The target is an integrase from Pseudomonadota, or possibly a single domain of one. The site is a mixed surface of helix, strand and loop, where aromatic and aliphatic side chains lie among several arginines. The binder is a nanobody of 123 residues, numbered sequentially along the chain rather than by an antibody scheme.

Target sequence: MTSLVSLRGEDDTLWAVIATAGRKSRVANVYRSRADALQDSAWRAQQVSAYEDWLRRSRQPVPHYSVAPIRRADLPKKWSPLPALGFLRGQFI

Starting nanobody: QVQLQESGGGLVQAGSSLRLACAATGSNFKIFLMGWYRQAPGKQRGMVAIILDDGKTGYADSVKGRFTISRDNAKNTVYLQMNSLKPEDTATYYCHAEVLVYDDGLGLYGGYWGQGTQVTVSS

Co-folded model of the target and the binder:
């Protein structure tokens, strides 16, 4: 379902994909529709599974993902996305 | 929006080669990575090969040495050269891209999938 964003600014609601690893969490990505966020969350989980041995050898906490509504104002001003395979470049969270 | 169009699948005999291509088109996007995933019936979709915007690549262990991913940045196109194909490589192959899309002044990171192309390897 395409978001009806004609009321932009007043509604300003997004769907966050939240990465959690160990005791840390952050917004990994945001979408205007819940369905897109759920698809991304599921895909990220699949990537973690595909790289399980690599992640285990890195000795970093294994990330997991959830989806929640968020207001645009709740994103930090310097927020940037966490690519799903960012850990291949050393970006774990 | 970003669209991914795959080509190059087919039915081949074991030991043969195939080359898959996937072109990304659209406006206001930057690609972080592109890659290929595959899914056999009743199985979950799994990574086959990826290439990041800095040129680093990753491969599933089952395809290392046989498959090579490459890209043509001018065309926003990735290729998967599949050599020494085995019946175990039989699957639907999906192109995937992780991109930064600018929408109304906000950069949003999103994943995009192609429609899939069938690769069948007979013994």
């Amino acid at each position: 379902m395409t978001s009806l964003v004609s009321l932009r600014g007043e509604d300003d609601t997004l769907w966050a994909v939240i990465a959690t690893a160990g005791r840390k969490s952050r917004v990994a990505n945001v979408y205007r529709s819940r369905a897109d966020a759920l698809q991304d969350s599921a895909w990220r989980a699949q990537q973690v599974s595909a790289y399980e041995d690599w992640l285990r050898r890195s000795r970093q906490p294994v990330p997991h993902y959830s989806v929640a509504p968020i207001r645009r104002a709740d994103l930090p001003k310097k927020w940037s996305p966490l690519p799903a395979l960012g850990f291949l470049r050393g970006q774990f969270i | 929006q970003v669209q991914l169009q795959e080509s190059g699948g087919g039915l081949v005999q074991a030991g043969s080669s195939l080359r898959l291509a996937c072109a990304a088109t659209g406006s206001n996007f930057k690609i972080f990575l592109m890659g290929w995933y595959r899914q056999a019936p009743g199985k979950q979709r799994g990574m086959v090969a990826i290439i990041l915007d800095d040129g680093k690549t990753g491969y599933a262990d089952s395809v290392k040495g046989r498959f090579t991913i490459s890209r043509d940045n001018a065309k926003n196109t990735v290729y998967l050269q599949m050599n020494s194909l085995k019946p175990e490589d039989t699957a639907t192959y999906y192109c995937h891209a992780e991109v930064l899309v600018y929408d109304d002044g906000l950069g949003l990171y999103g994943g995009y999938w192609g429609q899939g192309t069938q690769v069948t390897v007979s013994s």

Nothing here is measured: every structure and every effect on binding is a computed prediction.

In the starting model, the nanobody's CDR1 rests against target Pro83, Leu85 and Arg89, and Asp53 and Asp54 of CDR2 form salt bridges with that same arginine. CDR3 reaches across target Asn29 to Arg32, Arg72 and the loop around Pro81. Binder Tyr37, His96 and Trp113 gather around target Trp43. Each variant is made from the template, the best design up to that point, and compared with it.

With L33I applied in CDR1, predicted binding to the target is reduced. Binder Leu33 lies against target Leu85, and with isoleucine there the nanobody can no longer be placed with confidence. The two side chains are equally large and similarly hydrophobic, so shape is the likely issue: isoleucine branches right next to the backbone.

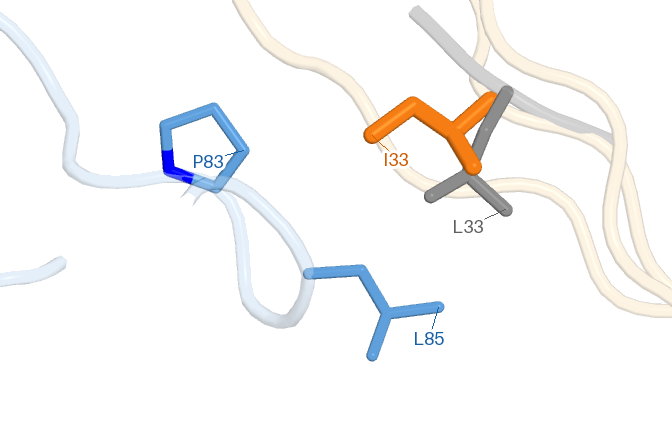
L33I laid onto the template's pose near target Pro83 and Leu85, with the old side chain gray, the new one orange and target residues blue. These views use one predicted model apiece and draw its polar contacts as dashes; the description keeps to bonds found in a majority of the models.

Modelled binding deteriorates after F32A, next door in CDR1. The ring of binder Phe32 touches both Pro83 and Arg89 of the target, and the alanine variant has no reliable docking arrangement. An aromatic face suits a proline ring and an arginine side chain alike, and a methyl group presumably cannot span them.

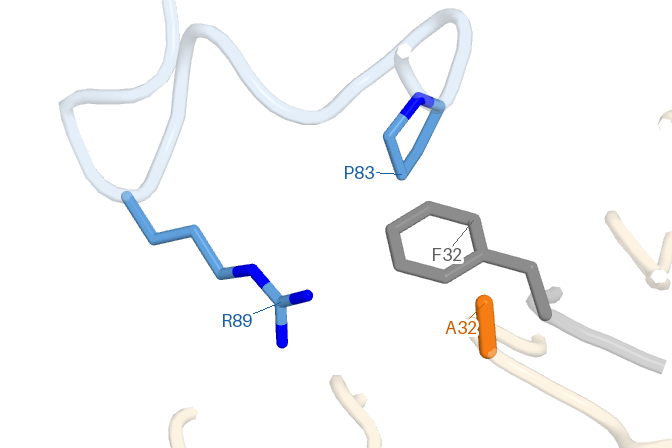
F32A beside target Pro83 and Arg89.

The thing to know about L106D, in CDR3, is that it weakens the predicted interaction. Binder Leu106 leans on target Arg72, so an acid might seem a natural partner, yet the position of the whole nanobody becomes uncertain. The leucine probably uses the arginine as a surface to lie against, a job that a short, strongly hydrated carboxylate does poorly.

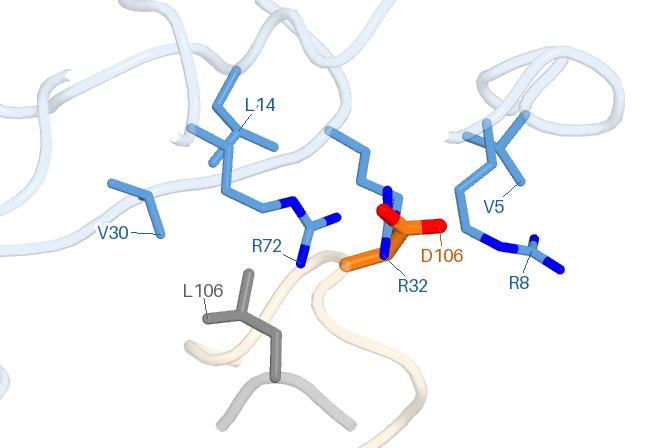
L106D laid onto the template's pose, among target residues including Leu14, Val30, Arg32 and Arg72.

With G58Y applied in CDR2, binding is predicted to be enhanced. Binder Gly58 has no consistent contact with the target, whereas the tyrosine reaches target Leu88, lies against it and hydrogen bonds to its backbone. The gain plausibly comes from covering a hydrophobic residue that glycine cannot reach. This variant becomes the template.

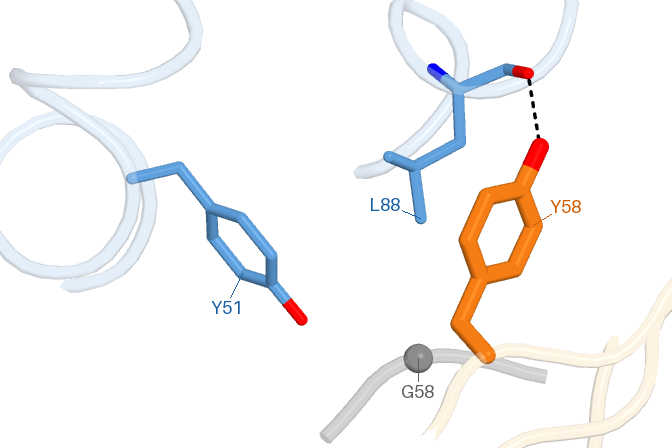
G58Y with target Tyr51 and Leu88.

Computed binding deteriorates after Y109Q in CDR3. Binder Tyr109 makes backbone hydrogen bonds to target Asn29 and Tyr31 and nestles against Pro81, Leu82 and Pro83. With glutamine, the model settles on no dependable pose. Glutamine offers the same backbone groups, which suggests that the tyrosine side chain is what holds this segment in place.

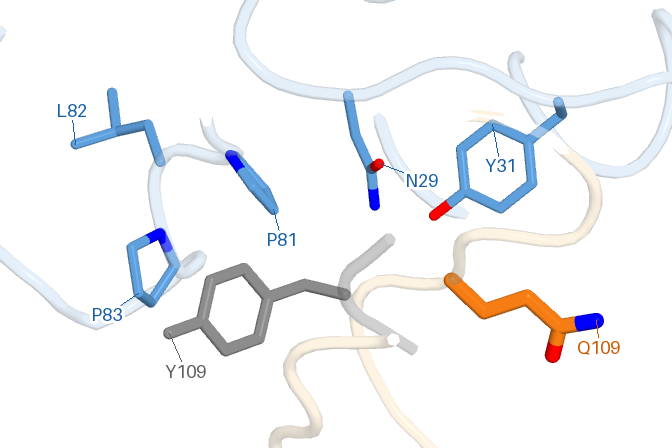
Y109Q with target Asn29, Tyr31, Pro81, Leu82 and Pro83.

The thing about G107P, also in CDR3, is that it greatly strengthens the predicted interaction. Binder Gly107 only grazes target Trp79 and Pro81, while the proline sits squarely against Pro81. It also replaces the most flexible residue with the most constrained, so it may hold the loop near its bound shape as well as adding nonpolar contact. The mutation joins G58Y in the template.

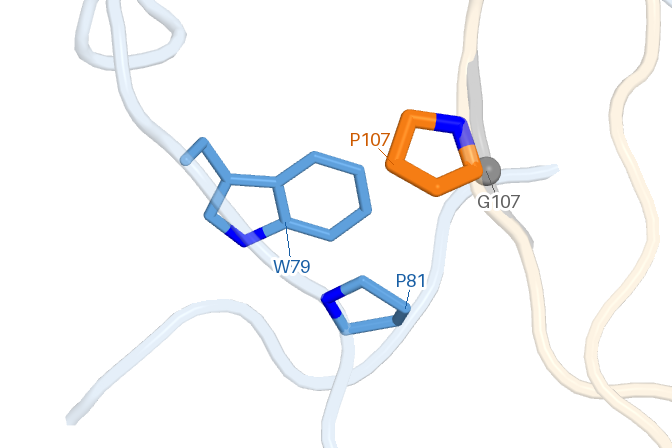
G107P facing target Trp79 and Pro81.

With D104F applied in CDR3, modelled binding is enhanced. Binder Asp104 touches target Leu7 and engages Arg72 through a salt bridge and a backbone hydrogen bond. Phenylalanine keeps the hydrogen bond but gives up the other contacts to lie against target Arg32, and binder Leu106 now reaches target Leu75. An exposed salt bridge is often worth little, and the new packing apparently more than pays for it. D104F is carried forward too.

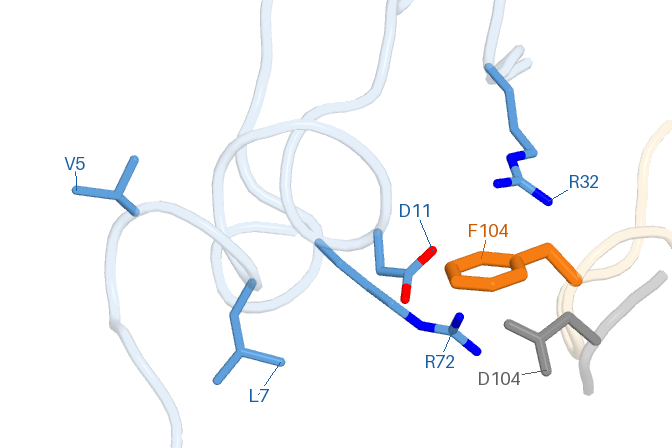
D104F among target residues including Leu7, Arg32 and Arg72.

Predicted binding deteriorates sharply after P107V. In the current template, binder Pro107 fits against both Trp79 and Pro81 of the target, and with valine no trustworthy placement emerges. Valine is nonpolar and about the same size, so hydrophobic bulk is evidently not enough. That both glycine and valine fall short points to proline's ring and the backbone shape it imposes.

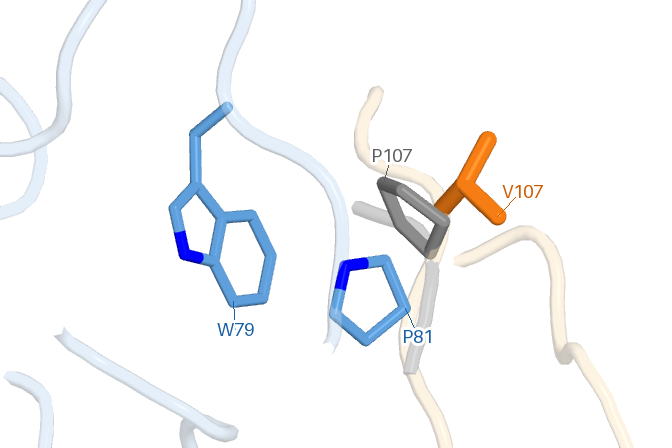
P107V next to target Trp79 and Pro81.

As for F104L, it leaves the predicted interaction about where it was. Like the phenylalanine, the leucine contacts target Arg32 and keeps the backbone hydrogen bond to Arg72, and it also touches target Tyr31. Elsewhere, binder Asp54 gains a salt bridge to target Arg89 while binder Tyr58 loses its hydrogen bond to Leu88. An aromatic ring seems unnecessary at 104, but with no clear gain the template keeps Phe104.

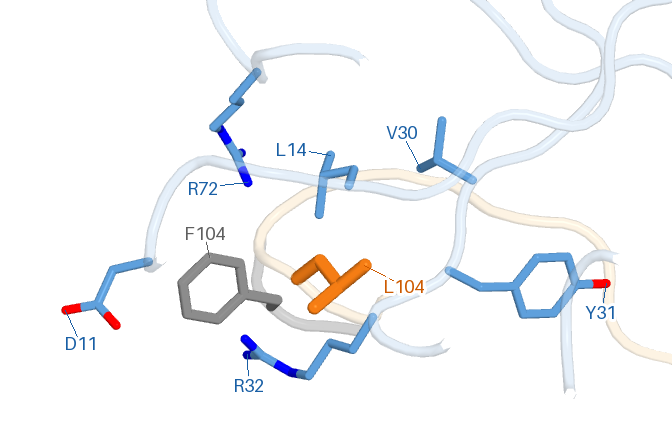
F104L among target residues including Val30, Tyr31, Arg32 and Arg72.

With F104R applied, computed binding is roughly maintained. The arginine still lies against target Arg32, despite their like charges, though the backbone hydrogen bond to Arg72 is gone. Binder Asp103 picks up a salt bridge with Arg32, which may offset the repulsion, and binder Leu106 trades target Leu75 for Leu14. What phenylalanine, leucine and arginine share, and aspartate lacks, is enough hydrocarbon to lie along Arg32, and that may be the main requirement. Phe104 stays.

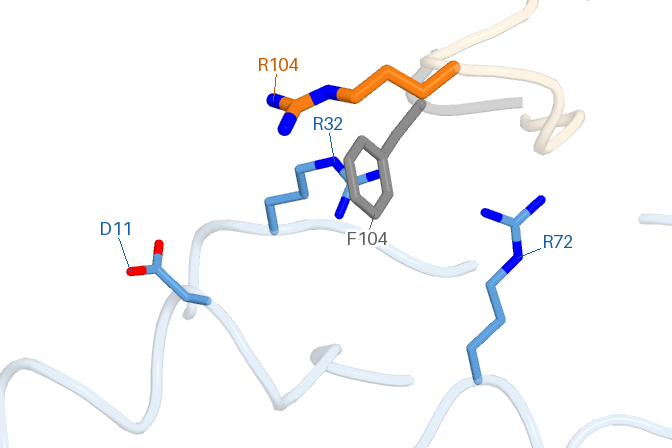
F104R with target Asp11, Arg32 and Arg72.

Modelled binding remains comparable after Y58L. The leucine preserves the contact with target Leu88 but cannot hydrogen bond to its backbone, a role that binder Lys56 takes over. Covering Leu88 therefore looks like the common benefit of tyrosine and leucine, although the stand-in lysine makes the value of the hydrogen bond hard to judge. The template retains Tyr58.

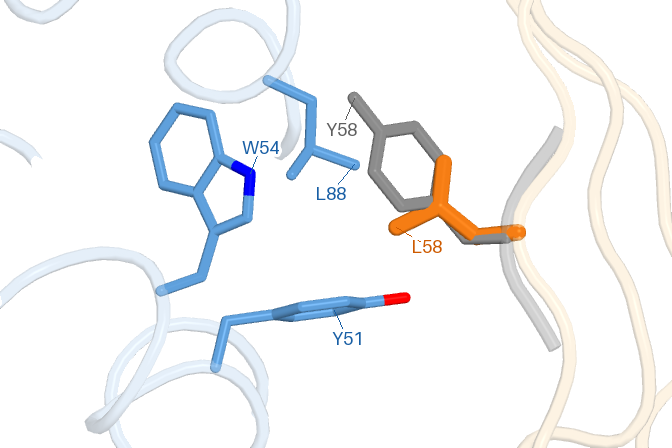
Y58L near target Tyr51, Trp54 and Leu88.

What D53Y does, in CDR2, is weaken the predicted interaction. Binder Asp53 forms a salt bridge with target Arg89, which the tyrosine merely brushes. Binder Asp54 gains a salt bridge to the same arginine, apparently without making up the loss. Unlike the exchange at 104, this one gives up a charge pair and gets almost no packing in return.

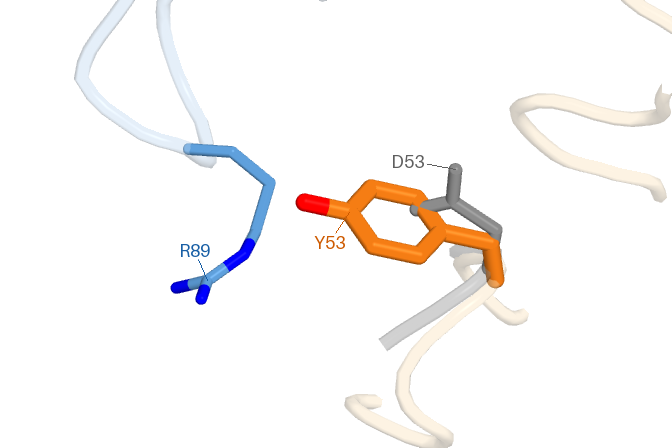
D53Y beside target Arg89.

With Y109F applied, predicted binding is greatly reduced. Phenylalanine keeps the tyrosine's backbone hydrogen bond to target Asn29 and its contacts with Pro81, Leu82 and Pro83, but the nanobody shifts on the target. Only a hydroxyl has been removed, so that group may help set the pose, though the contacts do not show how.

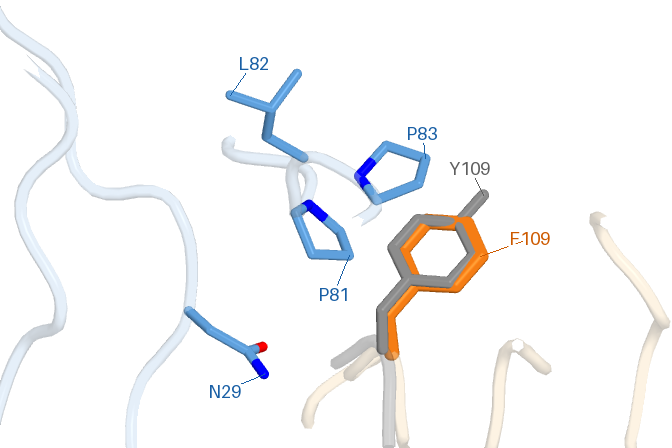
Y109F with target Asn29, Pro81, Leu82 and Pro83.

Computed binding deteriorates markedly after G105S in CDR3. Glycine and serine both make only glancing contact with target Arg72, so the contacts offer no explanation. One possibility is that the loop turns here through backbone angles that are comfortable only for glycine.

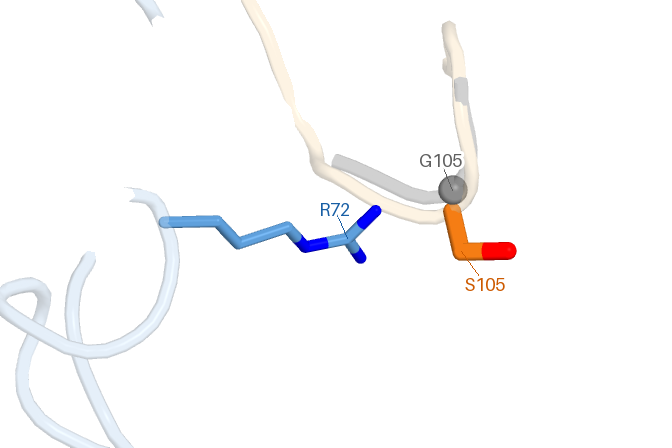
G105S near target Arg72.

The thing to know about L106F is that it weakens the modelled interaction. Binder Leu106 lies against target Arg72 and Leu75, and the phenylalanine keeps both while extending to Val30 and Trp79. Touching more residues need not mean fitting better, and the rigid ring may crowd this space. Taken with the aspartate variant, this suggests a preference for a nonpolar side chain of moderate size.

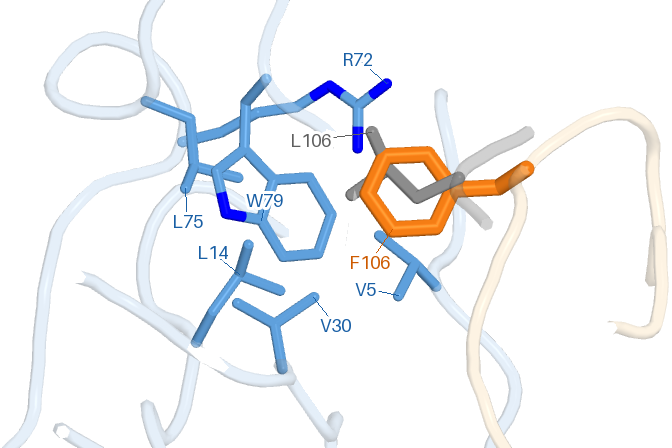
L106F among target residues including Val30, Arg72, Leu75 and Trp79.

With Y109W applied, binding is predicted to be much reduced. Tryptophan retains the backbone hydrogen bond to target Asn29 and the contacts with Pro81 to Pro83, even adding a hydrogen bond to the backbone of Pro81. Binder Asp54 gains a salt bridge with target Arg89, while binder Leu106 loses touch with Leu75. These small changes hardly account for so large a drop. Since glutamine and phenylalanine also lose ground, the position seems to need tyrosine's particular combination of ring size and hydroxyl.

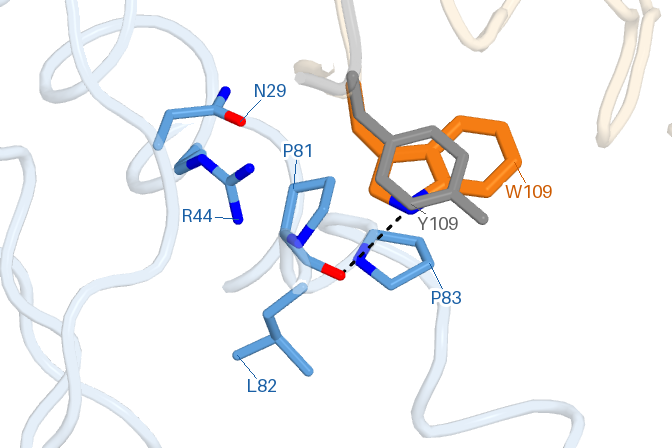
Y109W with target Asn29, Arg44, Pro81, Leu82 and Pro83.

The best design overall is G58Y+D104F+G107P. Its predicted binding is far better than that of the starting nanobody, and its interface is modelled with confidence.

Final nanobody: QVQLQESGGGLVQAGSSLRLACAATGSNFKIFLMGWYRQAPGKQRGMVAIILDDGKTYYADSVKGRFTISRDNAKNTVYLQMNSLKPEDTATYYCHAEVLVYDFGLPLYGGYWGQGTQVTVSS

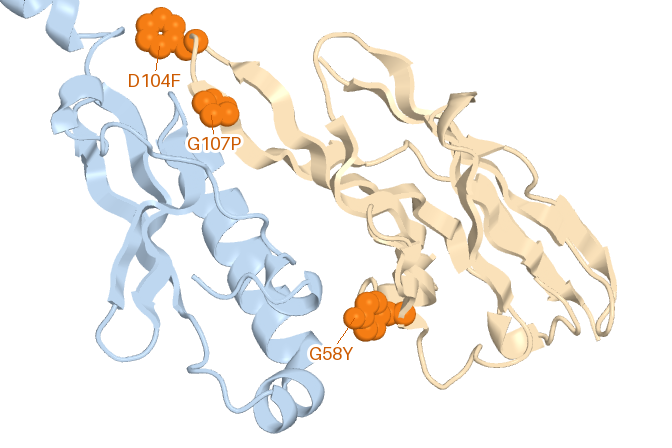
The final complex, with the target pale blue, the nanobody pale orange and the side chains that differ from the start as orange spheres.

The predictions favor a binder that closely follows the target's largely nonpolar stretch from Trp79 to Arg89. In CDR3, that means proline at 107 against target Trp79 and Pro81, and tyrosine at 109 against Pro81 to Pro83, with its backbone bonded to Asn29. Glycine is preferred at 105, and leucine at 106 against target Arg72 and Leu75. Position 104 is more forgiving, with phenylalanine, leucine or arginine all able to lie along target Arg32.

In CDR1 and CDR2, the models favor phenylalanine at 32 against target Pro83 and Arg89, leucine at 33 against Leu85, aspartate at 53 paired with Arg89, and tyrosine or leucine at 58 to cover Leu88. Binder Glu98 hydrogen bonds to the backbone of target Ala84 and Leu85, and binder Tyr37, His96 and Trp113 surround Trp43, though no variant tests these positions.

The predictions argue against answering every target arginine with an acid: aspartate is favored at 53, but side chains that can pack do better at 104 and 106. They also discourage trimming Phe32, adding bulk at 105 or 106, and trusting conservative swaps at 33, 107 and 109, where even a similar side chain lowers predicted binding.